Biochemist: One residue stands out in this target's site: a histidine on a strand, between a serine and an isoleucine. What could a small binder put against it? The target is a WG repeat-containing protein from Bacteroides.
Target sequence: MDINGKIVILLEYSHIGNLENNRARAYKDSKLGIINSEGKVIIPIEYTNIGNFENNRPQAYKDGKIGIINSEGKVIIPIEYTNIGNFENNRSHVHKGKKQGIINSKGKVIVPVEYNYIGRFHNGHAKAQRNNKMIFIDEMGNEV
Starting binder, our first template: MRILSSRVRLKRRGRLVIVDLRVEDRRGRRYSVEFVFRRRSPDSFSPLRAIAEARLARDRRAMRRLLMAALARARRAAARQ

Modelled complex:
């Protein structure tokens, strides 16, 4: 309604959270993005959740899958995994459903996501299970 | 655009926050805009609407900057509640 030459504007956000490090969570239609103190969209409102920016590598959630983005919204690890484990020695066990593999912190696939189980590495080798057979793999994913 | 003055009104025990801004553009033209927020929690506000003069309302970048400035004022005023 136009009253005295003024326009009523329904605003696009359902809510806006606290401003931390010049970033605030902005919500619309059950999706989340990030805006700055000037209202500039830093991360598009497309995610179901975004983790803490304190480590500069928040996990980003979309369509039941997990990836990692940076503070500028660039995708570092593709949003394709159902789980991403902690990074140890620049490596993380990742899952796509019942299959697991290993990626590095830059998102490079080291061990293909094809195994039912991959154990921890000891002396450069880990037990792994594929096709109901227990085998050993090296740190490059080569079966030995 | 710069903010010349502001006024914050609290309603419903601080759950509704109204921020009125008087602003000036680079050409010296002055505008009024009002933002209405609902406080969802101590740290979360829902911007419900803005009422702005047509020329200001069409400047989307200015409106986004003013929204954030109004939100900061709403947050400070509600925190004193």
């Amino acid at each position: 309604m136009d009253i005295n030459g003024k326009i009523v504007i329904l605003l696009e956000y359902s809510h806006i959270g606290n401003l931390e490090n010049n970033r605030a969570r902005a919500y619309k239609d059950s999706k989340l993005g990030i805006i700055n103190s000037e209202g500039k969209v830093i991360i598009p409102i497309e995610y179901t959740n975004i983790g803490n920016f304190e480590n500069n590598r928040p996990q980003a959630y979309k369509d039941g899958k997990i990836g990692i983005i940076n503070s500028e919204g660039k995708v570092i690890i593709p949003i394709e995994y159902t789980n991403i484990g902690n990074f140890e020695n620049n490596r993380s066990h990742v899952h796509k459903g019942k299959k697991q593999g290993i990626i590095n912190s830059k998102g490079k696939v080291i061990v293909p996501v094809e195994y039912n189980y991959i154990g921890r590495f000891h002396n450069g080798h880990a037990k792994a299970q594929r096709n109901n057979k227990m085998i050993f793999i090296d740190e490059m994913g080569n079966e030995v | 655009m710069r903010i010349l003055s502001s006024r914050v009104r609290l309603k419903r025990r601080g759950r509704l926050v109204i921020v009125d801004l008087r602003v000036e553009d680079r050409r010296g033209r002055r505008y009024s805009v009002e933002f209405v927020f609902r406080r969802r929690s101590p740290d979360s506000f829902s911007p419900l609407r803005a009422i702005a003069e047509a020329r200001l309302a069409r400047d989307r970048r200015a409106m986004r900057r003013l929204l954030m400035a109004a939100l900061a004022r709403a947050r400070r005023a509600a925190a004193r509640q």

Structural biologist: That histidine is H15, and in the starting pose the binder's R40 lies against it. Nearby, the binder's strand 4 pairs with the target's strand through backbone hydrogen bonds, and its helix 2 covers Y13, I16 and I35. Every pose and ranking we discuss is a model's prediction, not a bench result.

Biochemist: The first mutant carries L48V, R65K and L67V. On strand 4, L48 only grazes the target's I9, L10 and L11. On helix 2, R65 forms a salt bridge with E38, and L67 packs against Y13. I'm tempted to drop this mutant. Would that mean missing a better binder?

Structural biologist: No, drop it; predicted binding declines. The model gives no reliable pose, so the new contacts can't be read. Valine is smaller than leucine and may cover Y13 less well at 67, but the three edits aren't separated. The template stays as it was.

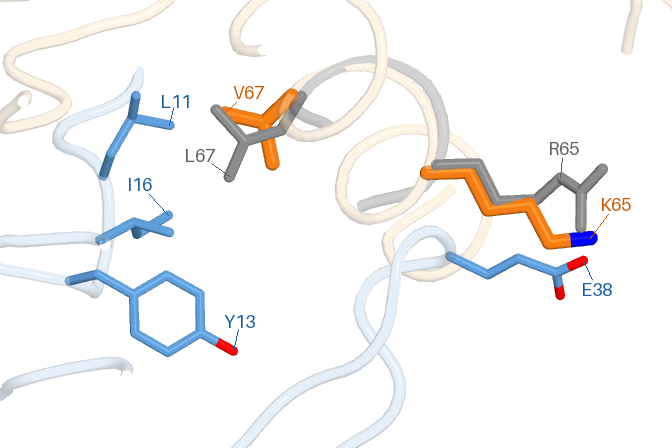
Close-up of R65K and L67V near the target's L11, Y13, I16 and E38, with old side chains gray, new ones orange and target residues blue. Dashes in these pictures mark polar contacts in a single prediction; the text goes by what most predictions agree on, which may be fewer bonds.

Biochemist: Next, R49Y and R64A. R49, on strand 4, packs against the target's V8; R64, on helix 2, packs against G39. Does this mutant raise, lower or preserve binding?

Structural biologist: It raises it, by prediction. Y49 now reaches both V8 and L10, while A64 just skims E38 and G39. An aromatic ring probably suits those two hydrophobic residues better than a charged arginine does, though R64A may contribute. Both edits enter the template.

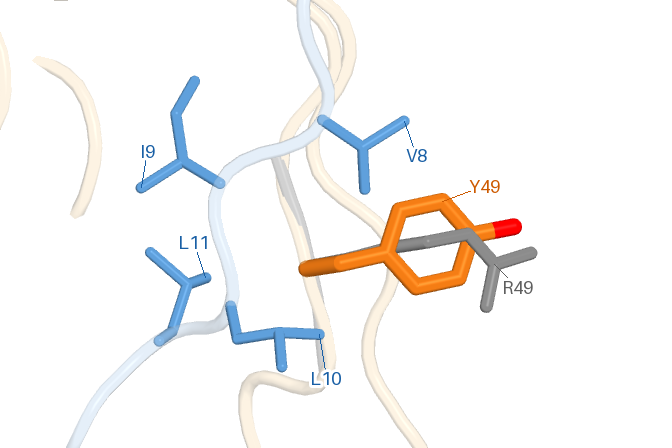
Close-up of R49Y with the target's V8, I9, L10 and L11.

Biochemist: True or false: S44D with M63L would boost affinity. S44, on strand 4, lightly touches the target's H15 and I16, and M63, on helix 2, lightly touches I9.

Structural biologist: False; computed affinity stays about level. D44 hydrogen-bonds to H15 and L63 packs against I9, but R40 leaves H15, D43 loses its hydrogen bond to N18, and R65 loses its salt bridge with E38. The gains and losses may offset each other. The template is unchanged.

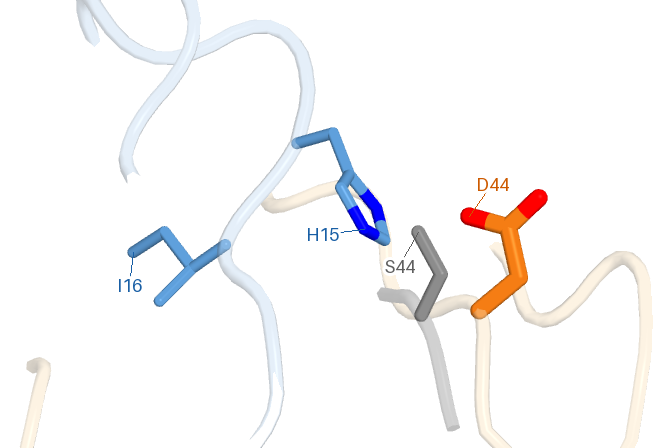
Close-up of S44D with the target's H15 and I16.

Biochemist: Now Y49L, E53L and M63F. Y49 packs against V8 and L10, the strand 4 residue E53 against K6, and M63 touches I9 lightly. Would dropping this mutant cost us a better binder?

Structural biologist: No, drop it; the predicted decline is large. There is no trustworthy pose to show what the new side chains do. Phenylalanine may be too bulky at 63, but nothing here isolates it. We keep the same template.

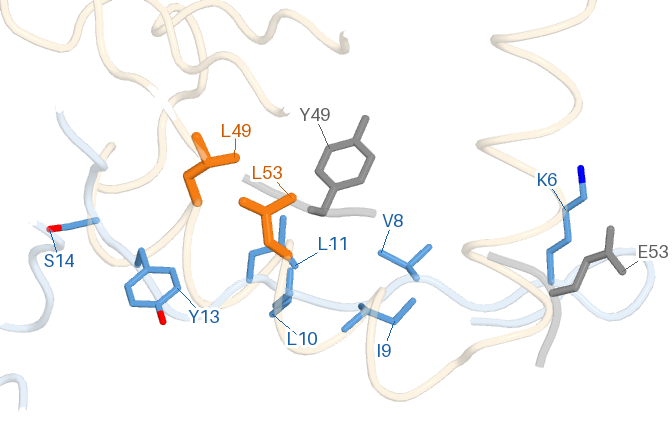
Close-up of Y49L and E53L, laid onto the earlier design's pose, with the target's K6, V8, I9, L10, L11, Y13 and S14.

Biochemist: Take E53D and A54P. E53 packs against the target's K6, and A54, at the start of helix 1, just meets G5. Is binding raised, lowered or preserved?

Structural biologist: Preserved, more or less, in the prediction. D53 touches K6 only lightly, and P54 makes slight contact with G5, K6 and I7. Aspartate keeps the negative charge on a shorter side chain, which may be why little changes. Neither edit is carried forward.

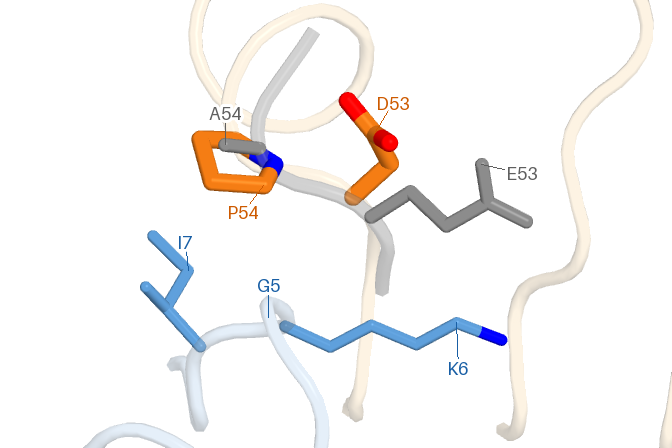
Close-up of A54P and E53D with the target's G5, K6 and I7.

Biochemist: True or false: E53K, A64H and R75I together would improve affinity. E53 packs against K6, and A64 skims E38 and G39. R75, on helix 2, hydrogen-bonds to N18 and, through its side chain, to the backbone of I16 and G17.

Structural biologist: False; modelled affinity falls a long way, and no dependable pose comes back. K53 would put a positive charge near the target's own lysine, K6, a likely repulsion, but the other two edits could share the blame. The template stands.

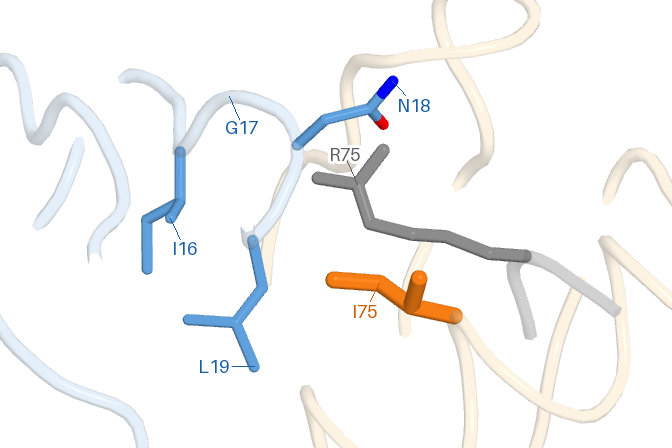
Close-up of R75I with the target's I16, G17, N18 and L19.

Biochemist: A50V with R75H: A50 pairs with I9 backbone to backbone in strand 4, and R75 holds N18 and the backbone of I16 and G17. I'm inclined to leave this mutant out. Is that a mistake?

Structural biologist: No, leave it out; it is expected to bind worse. V50 keeps the backbone pairing and packs against I9, while H75 keeps only N18. A57 loses I9 and M68 loses E38. Valine's extra bulk may disturb its neighbours, but the edits aren't separated. The template doesn't move.

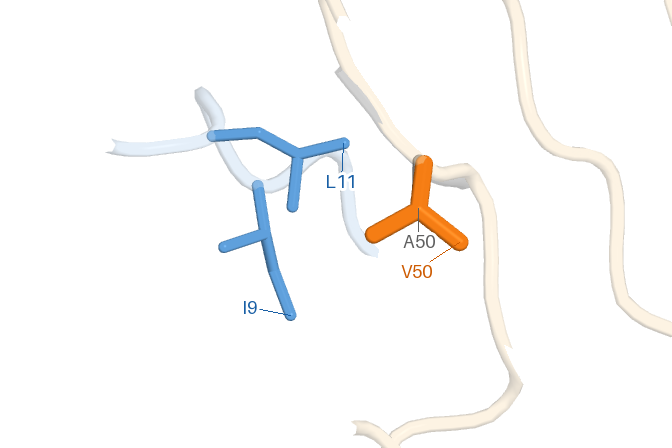
Close-up of A50V with the target's I9 and L11.

Biochemist: Next, F45L, Y49L and I51Y, all on strand 4. F45 pairs with I16 through the backbone, Y49 packs against V8 and L10, and I51 against K6. Up, down or level?

Structural biologist: Level, or close to it, by prediction. Y51 reaches D2, K6 and V8 and hydrogen-bonds to D2, but L49 keeps only V8, L45 only brushes H15 and I16, and contacts from R40 and D43 disappear. The larger tyrosine at 51 may make up for those losses. We stay with the current template.

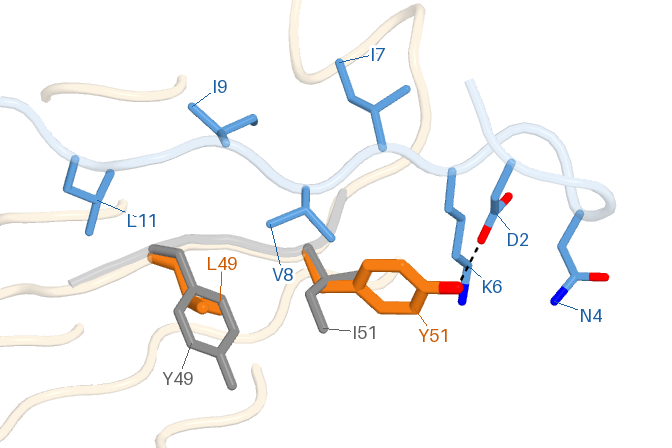
Close-up of I51Y and Y49L with the target's D2, N4, K6, I7, V8, I9 and L11.

Biochemist: True or false: S44H, A64R and R75A would boost affinity. S44 lightly touches H15 and I16, A64 skims E38 and G39, and R75 holds N18 and the backbone of I16 and G17.

Structural biologist: False; predicted affinity drops sharply, again without a usable pose. A64R restores the starting arginine, and a long side chain may crowd the helix near E38 and G39. That is only one candidate among three edits. Nothing is adopted.

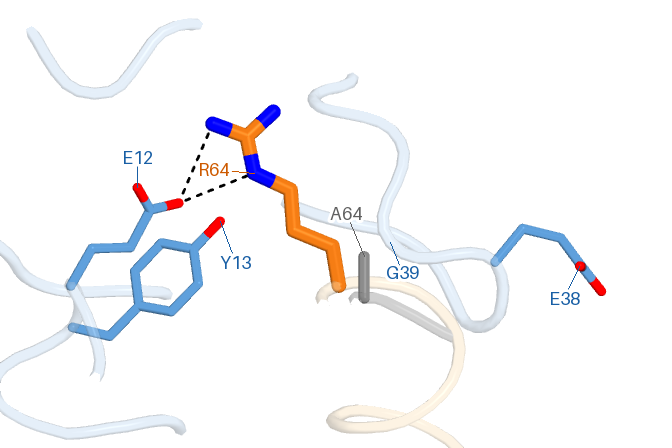
Close-up of A64R with the target's E12, Y13, E38 and G39.

Biochemist: P47F, R65I and M68Y come next. P47, on strand 4, packs against L11, Y13 and I16; R65 pairs with E38; and M68, on helix 2, covers I35, S37, E38 and G39. If I strike this mutant, do I lose a better binder?

Structural biologist: No, strike it; the computed loss is large. The pose is too uncertain to read. Swapping compact P47 for a bulky ring may not fit, but the edits can't be told apart. The template is kept.

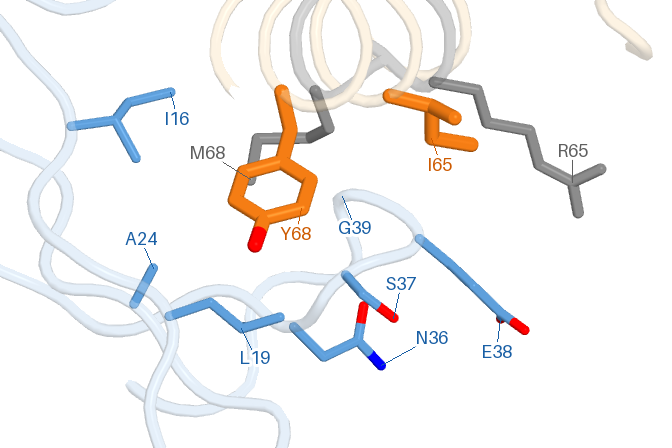
Close-up of M68Y and R65I with the target's I16, L19, A24, N36, S37, E38 and G39.

Biochemist: What about R40Q and S44T? R40, on strand 3, packs against H15, and S44 lightly touches H15 and I16. Does binding rise, fall or hold?

Structural biologist: It holds, roughly, in the model. T44 now packs against H15, while Q40 has no lasting contact with the target. D43 also loses N18, and M68 loses E38. One H15 contact seems to stand in for another. Both edits are left behind.

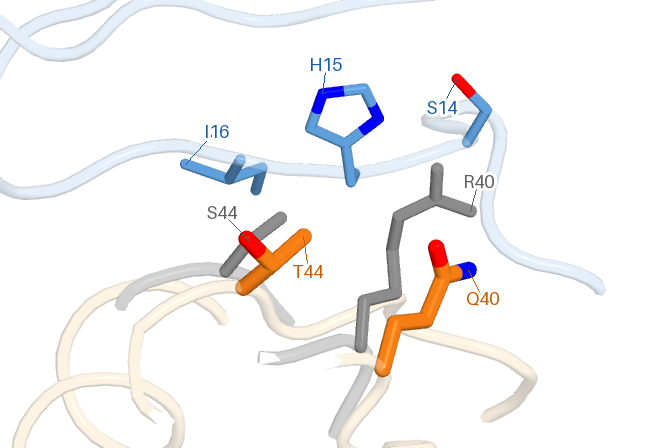
Close-up of S44T and R40Q with the target's S14, H15 and I16.

Biochemist: True or false: D43L, S44I, E53G and R75N would strengthen binding. D43, in a loop, hydrogen-bonds to N18; S44 touches H15 and I16; E53 packs against K6; and R75 holds N18 and the backbone of I16 and G17.

Structural biologist: False; predicted affinity is about the same. I44 packs against H15 and L43 against N18, while G53 merely grazes G5 and K6, and N75 loses the target. The new hydrophobic contact at H15 may offset the lost polar ones. The template remains.

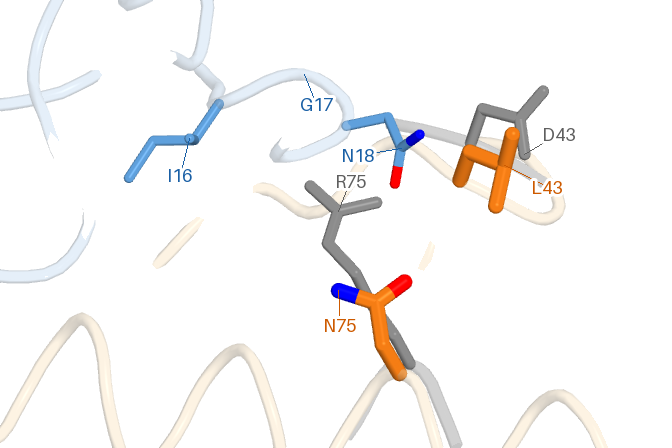
Close-up of D43L and R75N with the target's I16, G17 and N18.

Biochemist: Now S44L, F45W, E53D and R65S. S44 touches H15 and I16 lightly, F45 pairs with I16 through the backbone, E53 packs against K6, and R65 has its salt bridge with E38. Should this mutant be cut, or would we miss something better?

Structural biologist: Keep it; it is predicted to bind better. L44 packs against H15, W45 keeps the backbone pairing, D53 forms a salt bridge with K6, and S65 meets E38 backbone to backbone. M68 gives up E38 and G39. Leucine's larger hydrophobic surface at H15 may help, but credit belongs to the set. All four edits join the template.

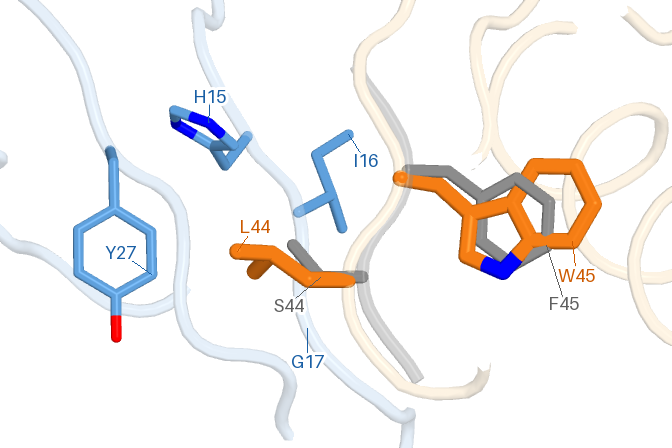
Close-up of S44L and F45W with the target's H15, I16, G17 and Y27.

Biochemist: On that new template, E24R and A54P. E24, on strand 2, has no steady contact with the target, and A54 pairs with G5 through the backbone. Raised, lowered or preserved?

Structural biologist: Preserved, approximately, by prediction. R24 still doesn't reach the target, and P54 packs against G5 in place of the backbone bond. R40 gains a hydrogen bond to H15, while D53 loses its salt bridge with K6. These changes may balance. The template is unaltered.

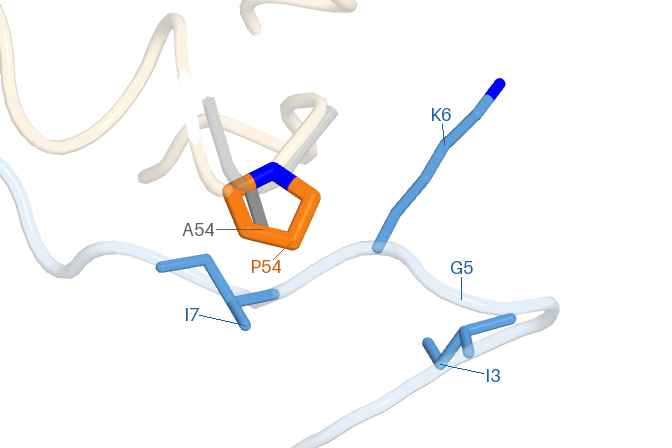
Close-up of A54P with the target's I3, G5, K6 and I7.

Biochemist: True or false: K11R, R40V and R75A would boost affinity. K11, on strand 1, doesn't contact the target; R40 packs against H15; and R75 hydrogen-bonds to N18 and to the backbone of I16 and G17.

Structural biologist: True; modelled affinity goes up. V40 still packs against H15, A75 only brushes N18, and R11 remains clear of the target. W45 now hydrogen-bonds to N18, P47 reaches H15, and L67 reaches I16. Uncharged V40 may suit this mostly hydrophobic patch, though no edit is isolated. All three are carried forward.

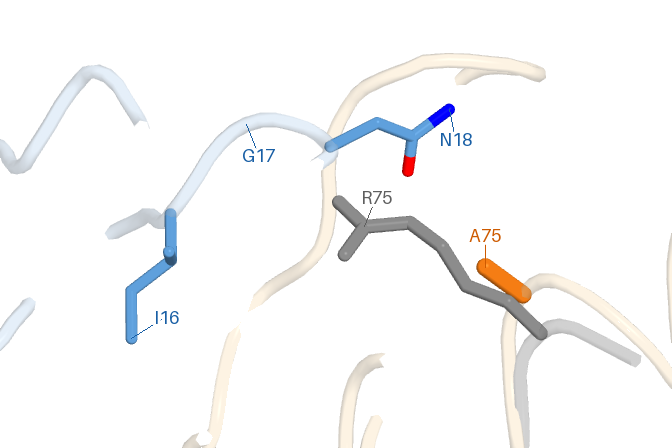
Close-up of R75A with the target's I16, G17 and N18.

Biochemist: A52S, A57Y, R61S and L67G: A52 pairs with I7 through the backbone, and A57, on helix 1, packs against I7 and I9. On helix 2, R61 is free of the target, and L67 covers Y13 and I16. Can I discard this mutant without losing a better binder?

Structural biologist: Yes, discard it; predicted binding declines. S52 keeps its pairing and Y57 its packing, and S61 lightly touches E38. G67, however, loses the target altogether, P47 loses Y13, and A54 loses its bond to G5. Glycine has no side chain to cover Y13, a likely but unisolated cause. The template is retained.

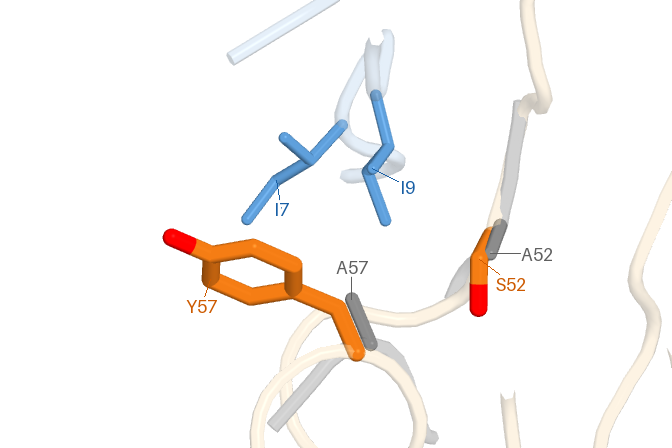
Close-up of A52S and A57Y with the target's I7 and I9.

Biochemist: Which design ranks best overall, then?

Structural biologist: The template that took in K11R, R40V and R75A, predicted to be far better than the starting binder.
Best design: MRILSSRVRLRRRGRLVIVDLRVEDRRGRRYSVEFVFRRVSPDLWSPLYAIADARLARDRRAMASLLMAALARAARAAARQ

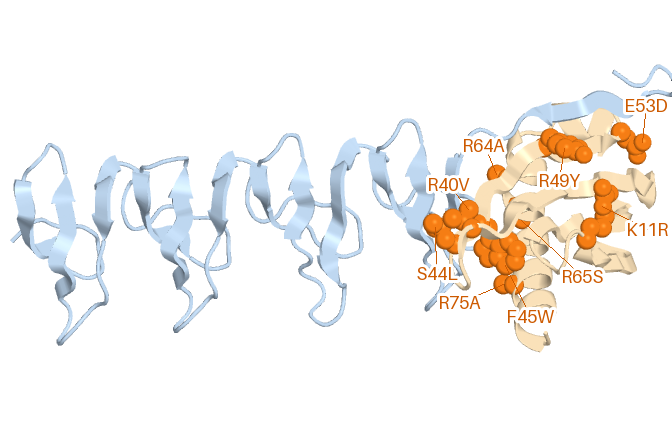
The whole final complex, target pale blue and binder pale orange, with side chains that differ from the start shown as orange spheres.

Biochemist: So what does this target want from a binder?

Structural biologist: The predictions favor a strand 4 that keeps its backbone pairing with G5, I7, I9 and I16, framed by hydrophobic side chains. Around H15, they favor L44 and V40. At 49, tyrosine came in with a gain, and leucine was tolerated in one mixture. P47, L67 and M68 cover Y13, I16 and I35; both mutants that shrank L67 ranked worse, though always alongside other edits.

Biochemist: And the charged positions?

Structural biologist: Aspartate at 53 suits K6, while lysine there is a poor bet. R75 looks dispensable despite its hydrogen bonds: alanine arrived with a gain, and asparagine was tolerated. I'd also avoid large side chains at 64, and be wary of bulk at 47, 63 and 68. Those warnings come from combined edits, so each one deserves a test on its own.